Interviewer: One leucine on a target helix sits where all the binding loops of our nanobody meet. The target is a macro domain-containing protein from Clupeocephala, possibly just one domain of it.

The target sequence is: MGEVGEEERSRLRDCYHHSLQKATDTKLRTVAFPCISTGIYGYPPEQAVHVALETVRKYLDEHHEKLDRVIFCVFLPTDKELYLKNLPLYFPSGESTHTHLNSSCFLVGE

The starting nanobody is: QVQLQESGGGLVQAGDSLRLSCAASGRIDDRYVMGWFRQAPGKEREFVAASLLGSLVADSVKGRFTISRNNAKNTVYLQMNSLKPEDTAVYYCVAGDYSSMYFPDEEESYDYWGQGTQVTVSS

Backbone model:
């Protein structure tokens, strides 16, 4: 398996975490993410999805009072399927956990 | 390496509840999805549930089955309520590394499999 190293995973995690911190530091209640690849060729999309979802879930667990919702806007059909299938591992289905906004966007939070 | 041991199976009546447990030997870090598949007589194995930070439950058992885990005890549980004869199957505990998992409802996503525990639901 072409597992990326911990340094690459940590950089992608930091990208999501920094954006979330900046949003809450500026009092924004909603953050929207595109499907962030690191700009590095070959970052496996299934690994990138798990980094994105884990980082957001852990941030919301720690800072839920500072942020109402996070939106993932994904364009490629294969990325949409990865998000759709893996979202429940991080966010249970329900009124306040995750919502399918349209064919390209997923909302988590309240 | 991870070894998985199921317990809690048995014979019950339709409408009863049953709780399966799966203890993992070895260290399960926060990178492992744990879950359950089942195989009814004459059928292929099918996904039942998976747990990480949240949980996913197959449509066929949604509302009746709940998955939970206790990481301190390295244990995952499947609470099965309102059991039906069609729930009769061997239930397998599974574990897989989430960081490279494609789809959590696929057998190929799971590296470790228990021996299985029989659940029989009589009408």
């Amino acid at each position: 398996m072409g597992e990326v190293g911990e340094e690459e995973r940590s950089r992608l995690r930091d990208c999501y975490h920094h954006s979330l911190q900046k949003a809450t530091d500026t009092k924004l209640r909603t953050v929207a993410f595109p499907c962030i690849s690191t700009g590095i060729y070959g970052y496996p999309p299934e690994q990138a999805v798990h980094v994105a979802l884990e980082t957001v879930r852990k941030y919301l667990d720690e800072h839920h009072e500072k942020l109402d919702r996070v939106i993932f806007c994904v364009f490629l059909p294969t990325d949409k399927e990865l998000y759709l299938k893996n979202l429940p591992l991080y966010f249970p289905s329900g009124e306040s956990t995750h919502t399918h906004l349209n064919s390209s966007c997923f909302l988590v939070g309240e | 390496q991870v070894q998985l041991q199921e317990s809690g199976g048995g014979l019950v009546q339709a409408g009863d509840s049953l709780r399966l447990s799966c203890a993992a030997s070895g260290r399960i870090d926060d990178r492992y999805v744990m879950g359950w598949f089942r195989q009814a007589p004459g059928k292929e194995r099918e996904f039942v549930a998976a747990s990480l930070l949240g949980s996913l439950v197959a449509d066929s058992v949604k509302g009746r089955f709940t998955i939970s885990r206790n990481n301190a005890k390295n244990t995952v549980y499947l609470q099965m309520n309102s059991l039906k004869p069609e729930d009769t199957a061997v239930y397998y505990c599974v574990a897989g590394d989430y960081s490279s998992m494609y789809f959590p409802d696929e057998e190929e996503s799971y590296d470790y499999w228990g021996q299985g525990t029989q659940v029989t639901v009589s009408s």

How do they fit together?

Designer: Every structure and binding outcome here is a prediction from a modelled interface, not a measurement. Numbering each chain sequentially, that leucine is target L89. The nanobody surrounds it with V33 from CDR1, L52 from CDR2 and P104 from CDR3. The CDR2 backbone hydrogen-bonds to the backbone of target P88 and L89, while CDR3 reaches the helices carrying target H50 and K85. Each substitution is made in the best nanobody so far, the template.

Interviewer: Does D105G improve binding?

Designer: No, it is a large predicted regression. In CDR3, D105 forms a salt bridge with target K85. Glycine removes the charge and loosens the backbone, and either could explain why the design has no reliable bound arrangement.

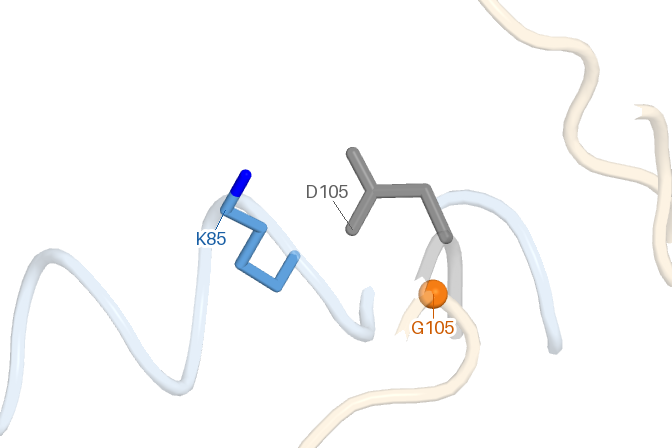
D105G beside target K85, with the old side chain gray, the new residue orange and the target's residues blue. These views use one predicted model apiece and draw its polar contacts as dashes; the text counts only contacts that most of the models share.

Interviewer: How would you characterise L52M+L56V?

Designer: Very unfavourable for predicted binding. In CDR2, L52 rests against target L89 and Y90, and L56 against target P88. Both replacements are hydrophobic, yet the nanobody can no longer be placed with confidence. Shape may matter as well as greasiness, though the two effects cannot be separated.

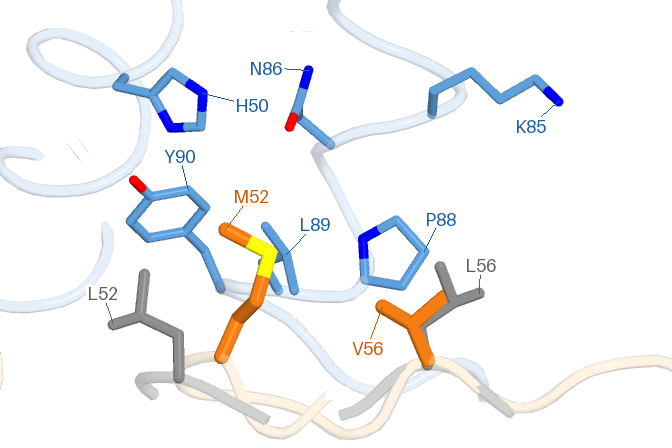
L52M+L56V laid onto the template's pose, near target P88, L89 and Y90.

Interviewer: Is Y98D likely to strengthen binding?

Designer: No, it is expected to weaken it greatly. Y98 in CDR3 lies against target H50 and Y90, with a backbone hydrogen bond to H50 and another hydrogen bond to target E54. The aspartate design finds no convincing fit, plausibly because it loses the ring and brings a negative charge near E54.

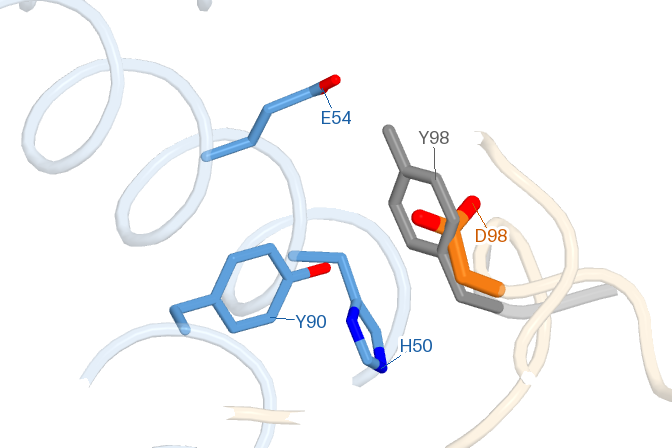
Y98D laid onto the template's pose, with target H50, E54 and Y90.

Interviewer: Does L52G+L53R represent an improvement?

Designer: No, predicted binding falls sharply. L53 in CDR2 nestles against target R57 and Y90, with backbone hydrogen bonds to R57 and L89. The pair strips away the neighbouring L52 side chain and puts a positive charge near target R57. Either might be costly, but the new contacts are too uncertain to tell.

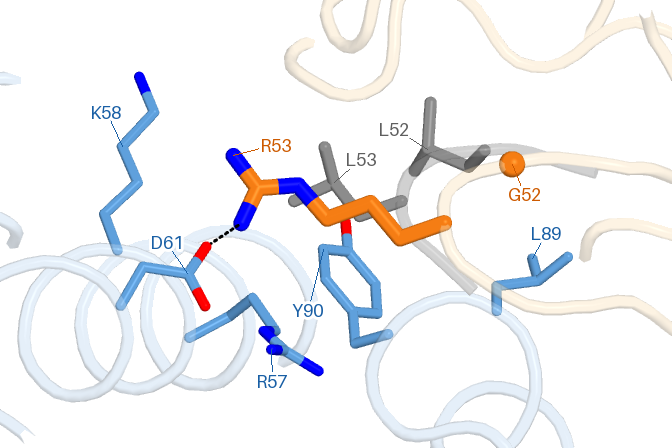
L52G+L53R with target R57, K58, D61, L89 and Y90.

Interviewer: What is the effect of Y98H?

Designer: Favourable: predicted binding improves, and this design becomes the template. Histidine keeps the backbone hydrogen bond to target H50 and still lies against target Y90. It gives up tyrosine's packing with H50 and its bond to target E54, and hydrogen-bonds to Y90 instead. The smaller ring seems to put a polar atom where Y90 can use it.

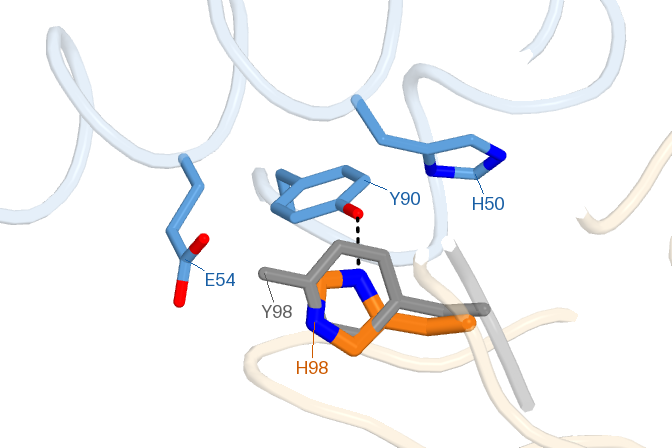
Y98H among target H50, E54 and Y90.

Interviewer: Is H98R+M101Y likely to bind more tightly?

Designer: No, it is predicted to bind far more weakly. R98 gains a salt bridge with target E54, but sits near the like charge of target K58 and loses histidine's bonds to H50 and Y90. Further along CDR3, Y101 trades methionine's backbone bond to target H50 for packing against H50 and L89. The new contacts apparently fail to repay the lost ones.

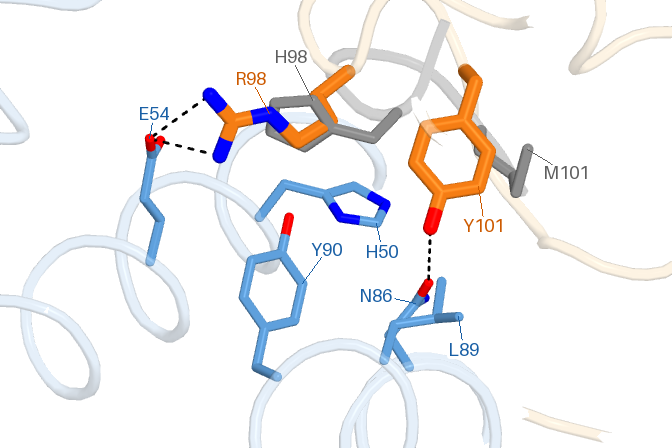
H98R+M101Y with target H50, E54, L89 and Y90.

Interviewer: Is L53I an improvement?

Designer: No, it is a large computed regression. Isoleucine still touches target R57 and Y90 and keeps the backbone pairing with L89, but the backbone bond to R57 disappears. So does a salt bridge the template makes between binder D30 and target K58. Branching closer to the backbone may shift how the loop sits.

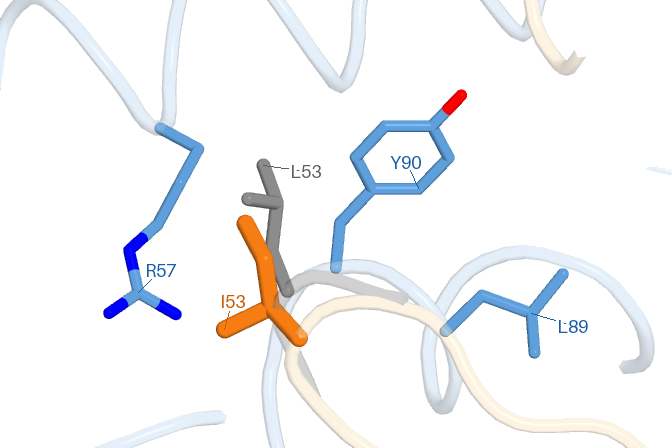
L53I beside target R57, L89 and Y90.

Interviewer: How does L53A affect binding?

Designer: Predicted binding suffers badly. Alanine is probably too short to replace leucine against target R57 and Y90, and no dependable pose emerges. It could in principle make the same backbone bonds, which suggests that the leucine side chain helps hold them in place.

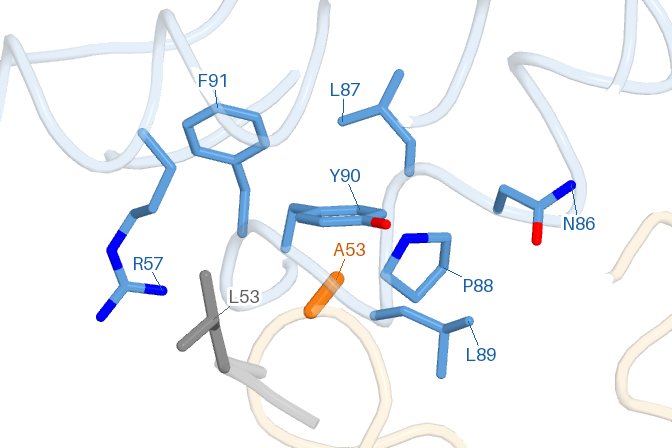
L53A laid onto the template's pose, near target R57, L89 and Y90.

Interviewer: Would S100K be likely to strengthen binding?

Designer: No, the prediction is weaker binding. S100 in CDR3 only grazes target E46 and Q47. Lysine might seem a natural partner for that glutamate, but it makes no lasting contact with the target. A nearby opposite charge does not guarantee a salt bridge.

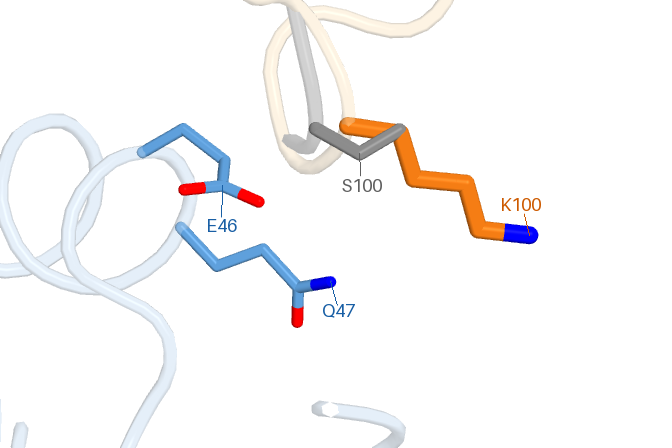
S100K with target E46 and Q47.

Interviewer: Does G54A+S55N improve on the template?

Designer: Yes, it is a predicted improvement, and both substitutions join Y98H in the template. These CDR2 positions keep their backbone pairing, 54 with target L89 and 55 with target P88. Alanine adds packing against target Y90, F91 and P92, while asparagine adds no new contact. A methyl group meeting that hydrophobic patch is a plausible explanation, but neither substitution appears alone, so the credit stays with the pair.

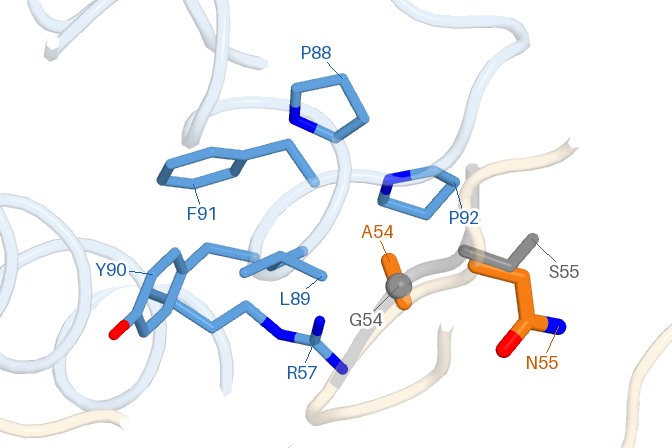
G54A+S55N beside target P88, L89, Y90, F91 and P92.

Interviewer: How would you describe the effect of L53K+S100D?

Designer: Strongly unfavourable in the prediction. Like isoleucine, K53 keeps the packing with target R57 and Y90 but loses the backbone bond to R57, and it also brings a positive charge beside that arginine. S100 rests against target Q47 in this template, whereas D100 only brushes E46 and Q47. Binder H98 also loses its bond to target Y90. Either substitution could be responsible.

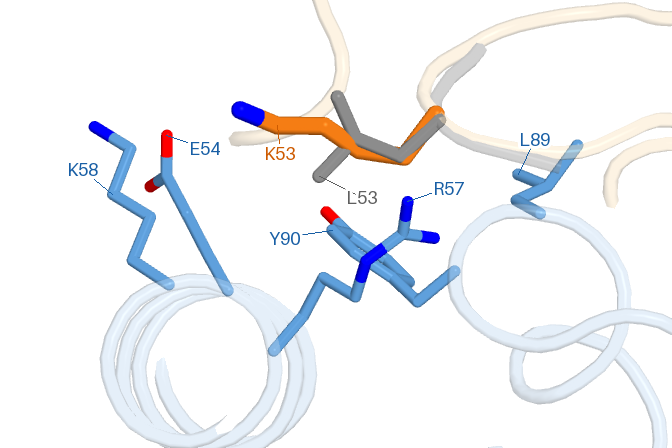
L53K with target E54, R57, K58, L89 and Y90.

Interviewer: Is L52M+A54K likely to tighten binding?

Designer: No, binding is expected to be much weaker. L52 covers target L89 and Y90, and A54 tucks against Y90, F91 and P92. With both replaced, the placement becomes uncertain. A long, charged lysine probably suits that patch poorly, although L52M is now part of two unfavourable pairs and may contribute.

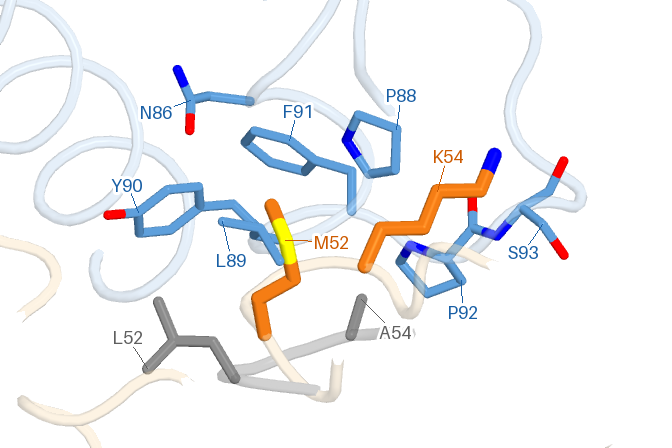
L52M+A54K laid onto the template's pose, near target L89, Y90, F91 and P92.

Interviewer: Does Y102H represent an improvement?

Designer: No, predicted binding is about the same, so the template keeps tyrosine. Y102 in CDR3 lies against target E46 and hydrogen-bonds to it. Histidine loses both contacts but retains the backbone bond to target N86. Binder N55 also loses its pairing with target P88. The E46 contacts therefore look dispensable here.

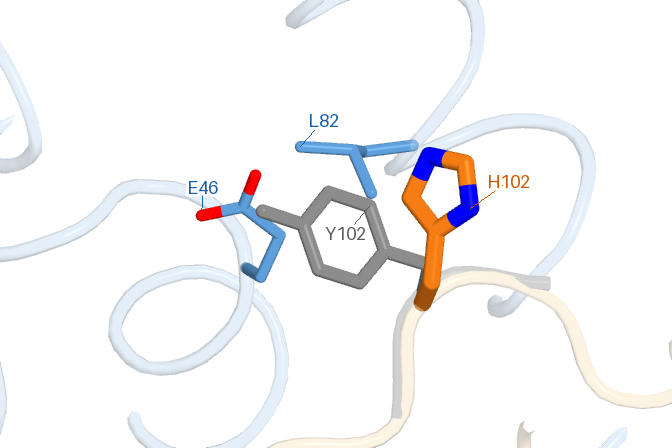
Y102H beside target E46 and L82.

Interviewer: What effect does H98Y have?

Designer: A very unfavourable one on modelled binding. The restored tyrosine keeps the backbone bond to target H50, presses against H50 and E54, and hydrogen-bonds to E54 in place of target Y90. This supports the inference that Y90 is the more valuable partner, since tyrosine and arginine both engage E54 in designs that fare worse.

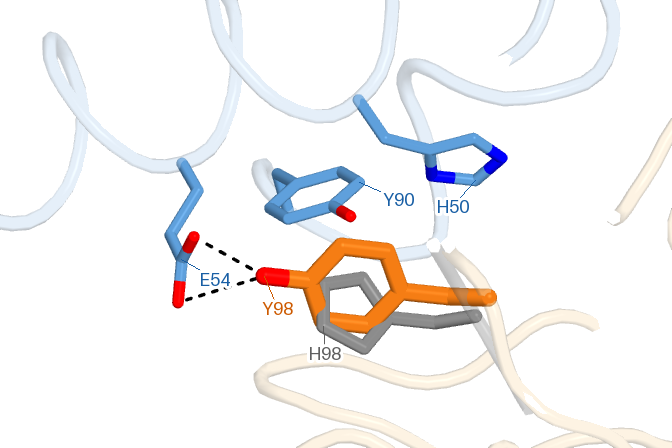
H98Y among target H50, E54 and Y90.

Interviewer: Is N55T+H98Y likely to strengthen binding?

Designer: No, it is predicted to weaken it greatly. Threonine preserves the backbone pairing with target P88, while tyrosine again swaps the bond to target Y90 for one to E54. In CDR1, D30 escapes the like charge of target E54 but loses its salt bridge with K58, and binder R31 comes near target R9. H98Y is already very costly alone, so this says little about threonine.

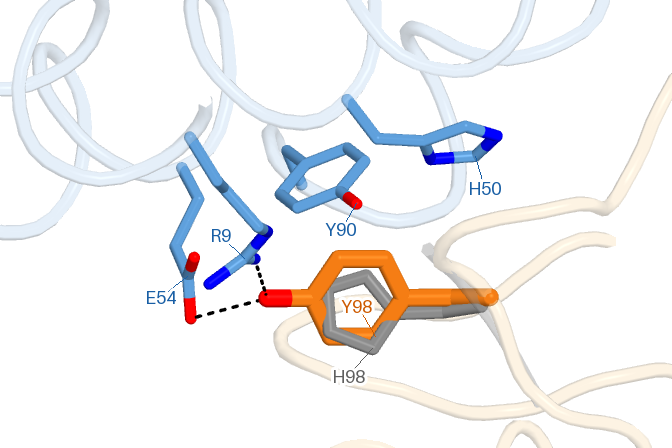
H98Y with target R9, H50, E54 and Y90.

Interviewer: Does L56P+S99Y improve binding?

Designer: No, it is a severe predicted regression. L56 leans on target P88, while S99 in CDR3 just skims target R9, E46, Q47 and H50. The design has no trustworthy pose. Proline may distort CDR2, or tyrosine may crowd the target surface, but the contacts cannot settle which.

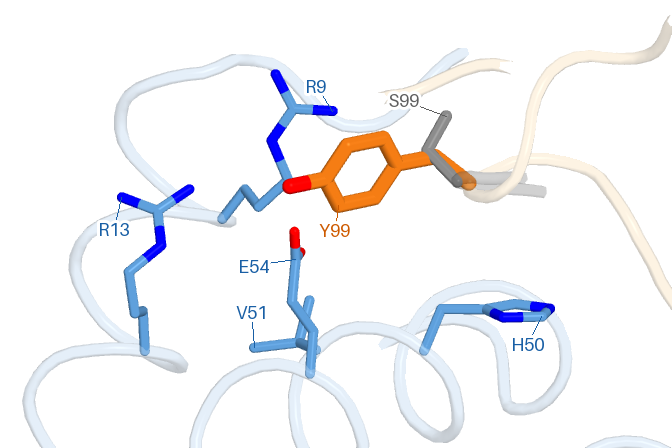
S99Y laid onto the template's pose, near target R9, R13, H50, V51 and E54.

Interviewer: How would you characterise M101Y alone?

Designer: Unfavourable: computed binding suffers. M101 makes a backbone hydrogen bond to target H50. Tyrosine loses it and has only glancing contact with target E46 and H50. A rigid ring may be harder for this loop to accommodate than flexible methionine.

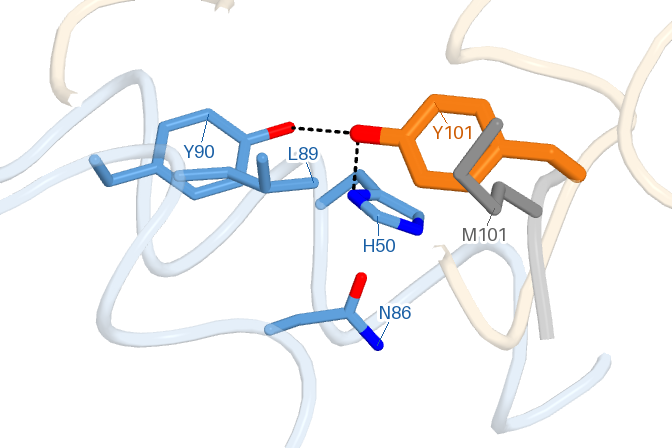
M101Y with target H50, N86, L89 and Y90.

Interviewer: Is M101F likely to strengthen binding?

Designer: No, much weaker binding is expected. Phenylalanine keeps the backbone bond to target H50 and adds packing against it, but binder H98 loses its bonds to both H50 and Y90. Each aromatic at 101 thus costs CDR3 some hydrogen bonding, perhaps by displacing the loop.

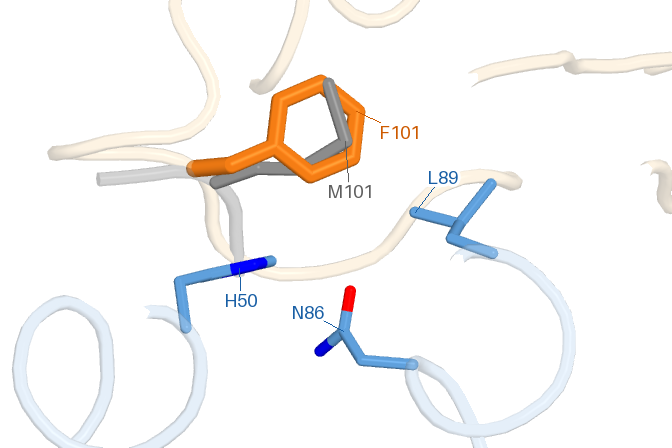
M101F with target H50, N86 and L89.

Interviewer: Which design is best overall?

Designer: The one carrying G54A+S55N+Y98H. It is predicted to bind far better than the starting nanobody, and its interface is modelled with confidence.

Its sequence is: QVQLQESGGGLVQAGDSLRLSCAASGRIDDRYVMGWFRQAPGKEREFVAASLLANLVADSVKGRFTISRNNAKNTVYLQMNSLKPEDTAVYYCVAGDHSSMYFPDEEESYDYWGQGTQVTVSS

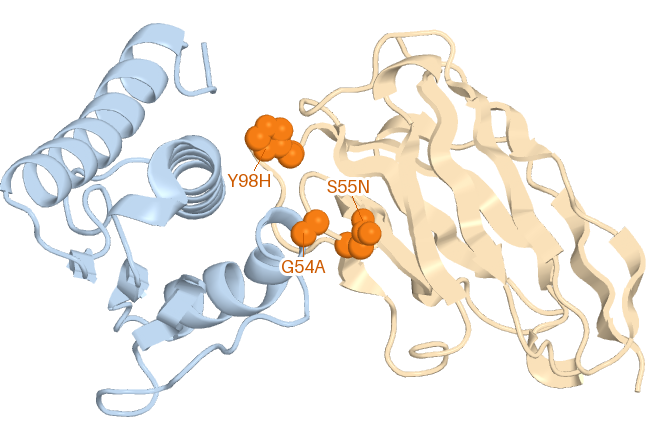
The whole final complex, with the target pale blue, the binder pale orange and the side chains that differ from the start as orange spheres.

Interviewer: What does this target want from a binder?

Designer: The predictions favour a closely fitted hydrophobic cover over target P88, L89 and Y90, supplied by binder V33, P104 and leucines at 52, 53 and 56, with the CDR2 backbone paired to the target's. Leucine at 53 is especially well supported, since even isoleucine falls far short. Alanine at 54, favoured together with asparagine at 55, extends the cover to target F91 and P92.

In CDR3, they favour histidine at 98 bonding to target H50 and Y90, a small serine at 100, methionine at 101, and aspartate at 105 facing target K85. Binder F103 lies against target E81, L82 and K85, though its importance is untested, and position 102 accepts tyrosine or histidine.

They argue against aromatics at 101, lysine at 100, glycine at 105, and reshaping or charging the CDR2 leucines. An added contact is best avoided when it costs the hydrogen bonds to target H50 and Y90.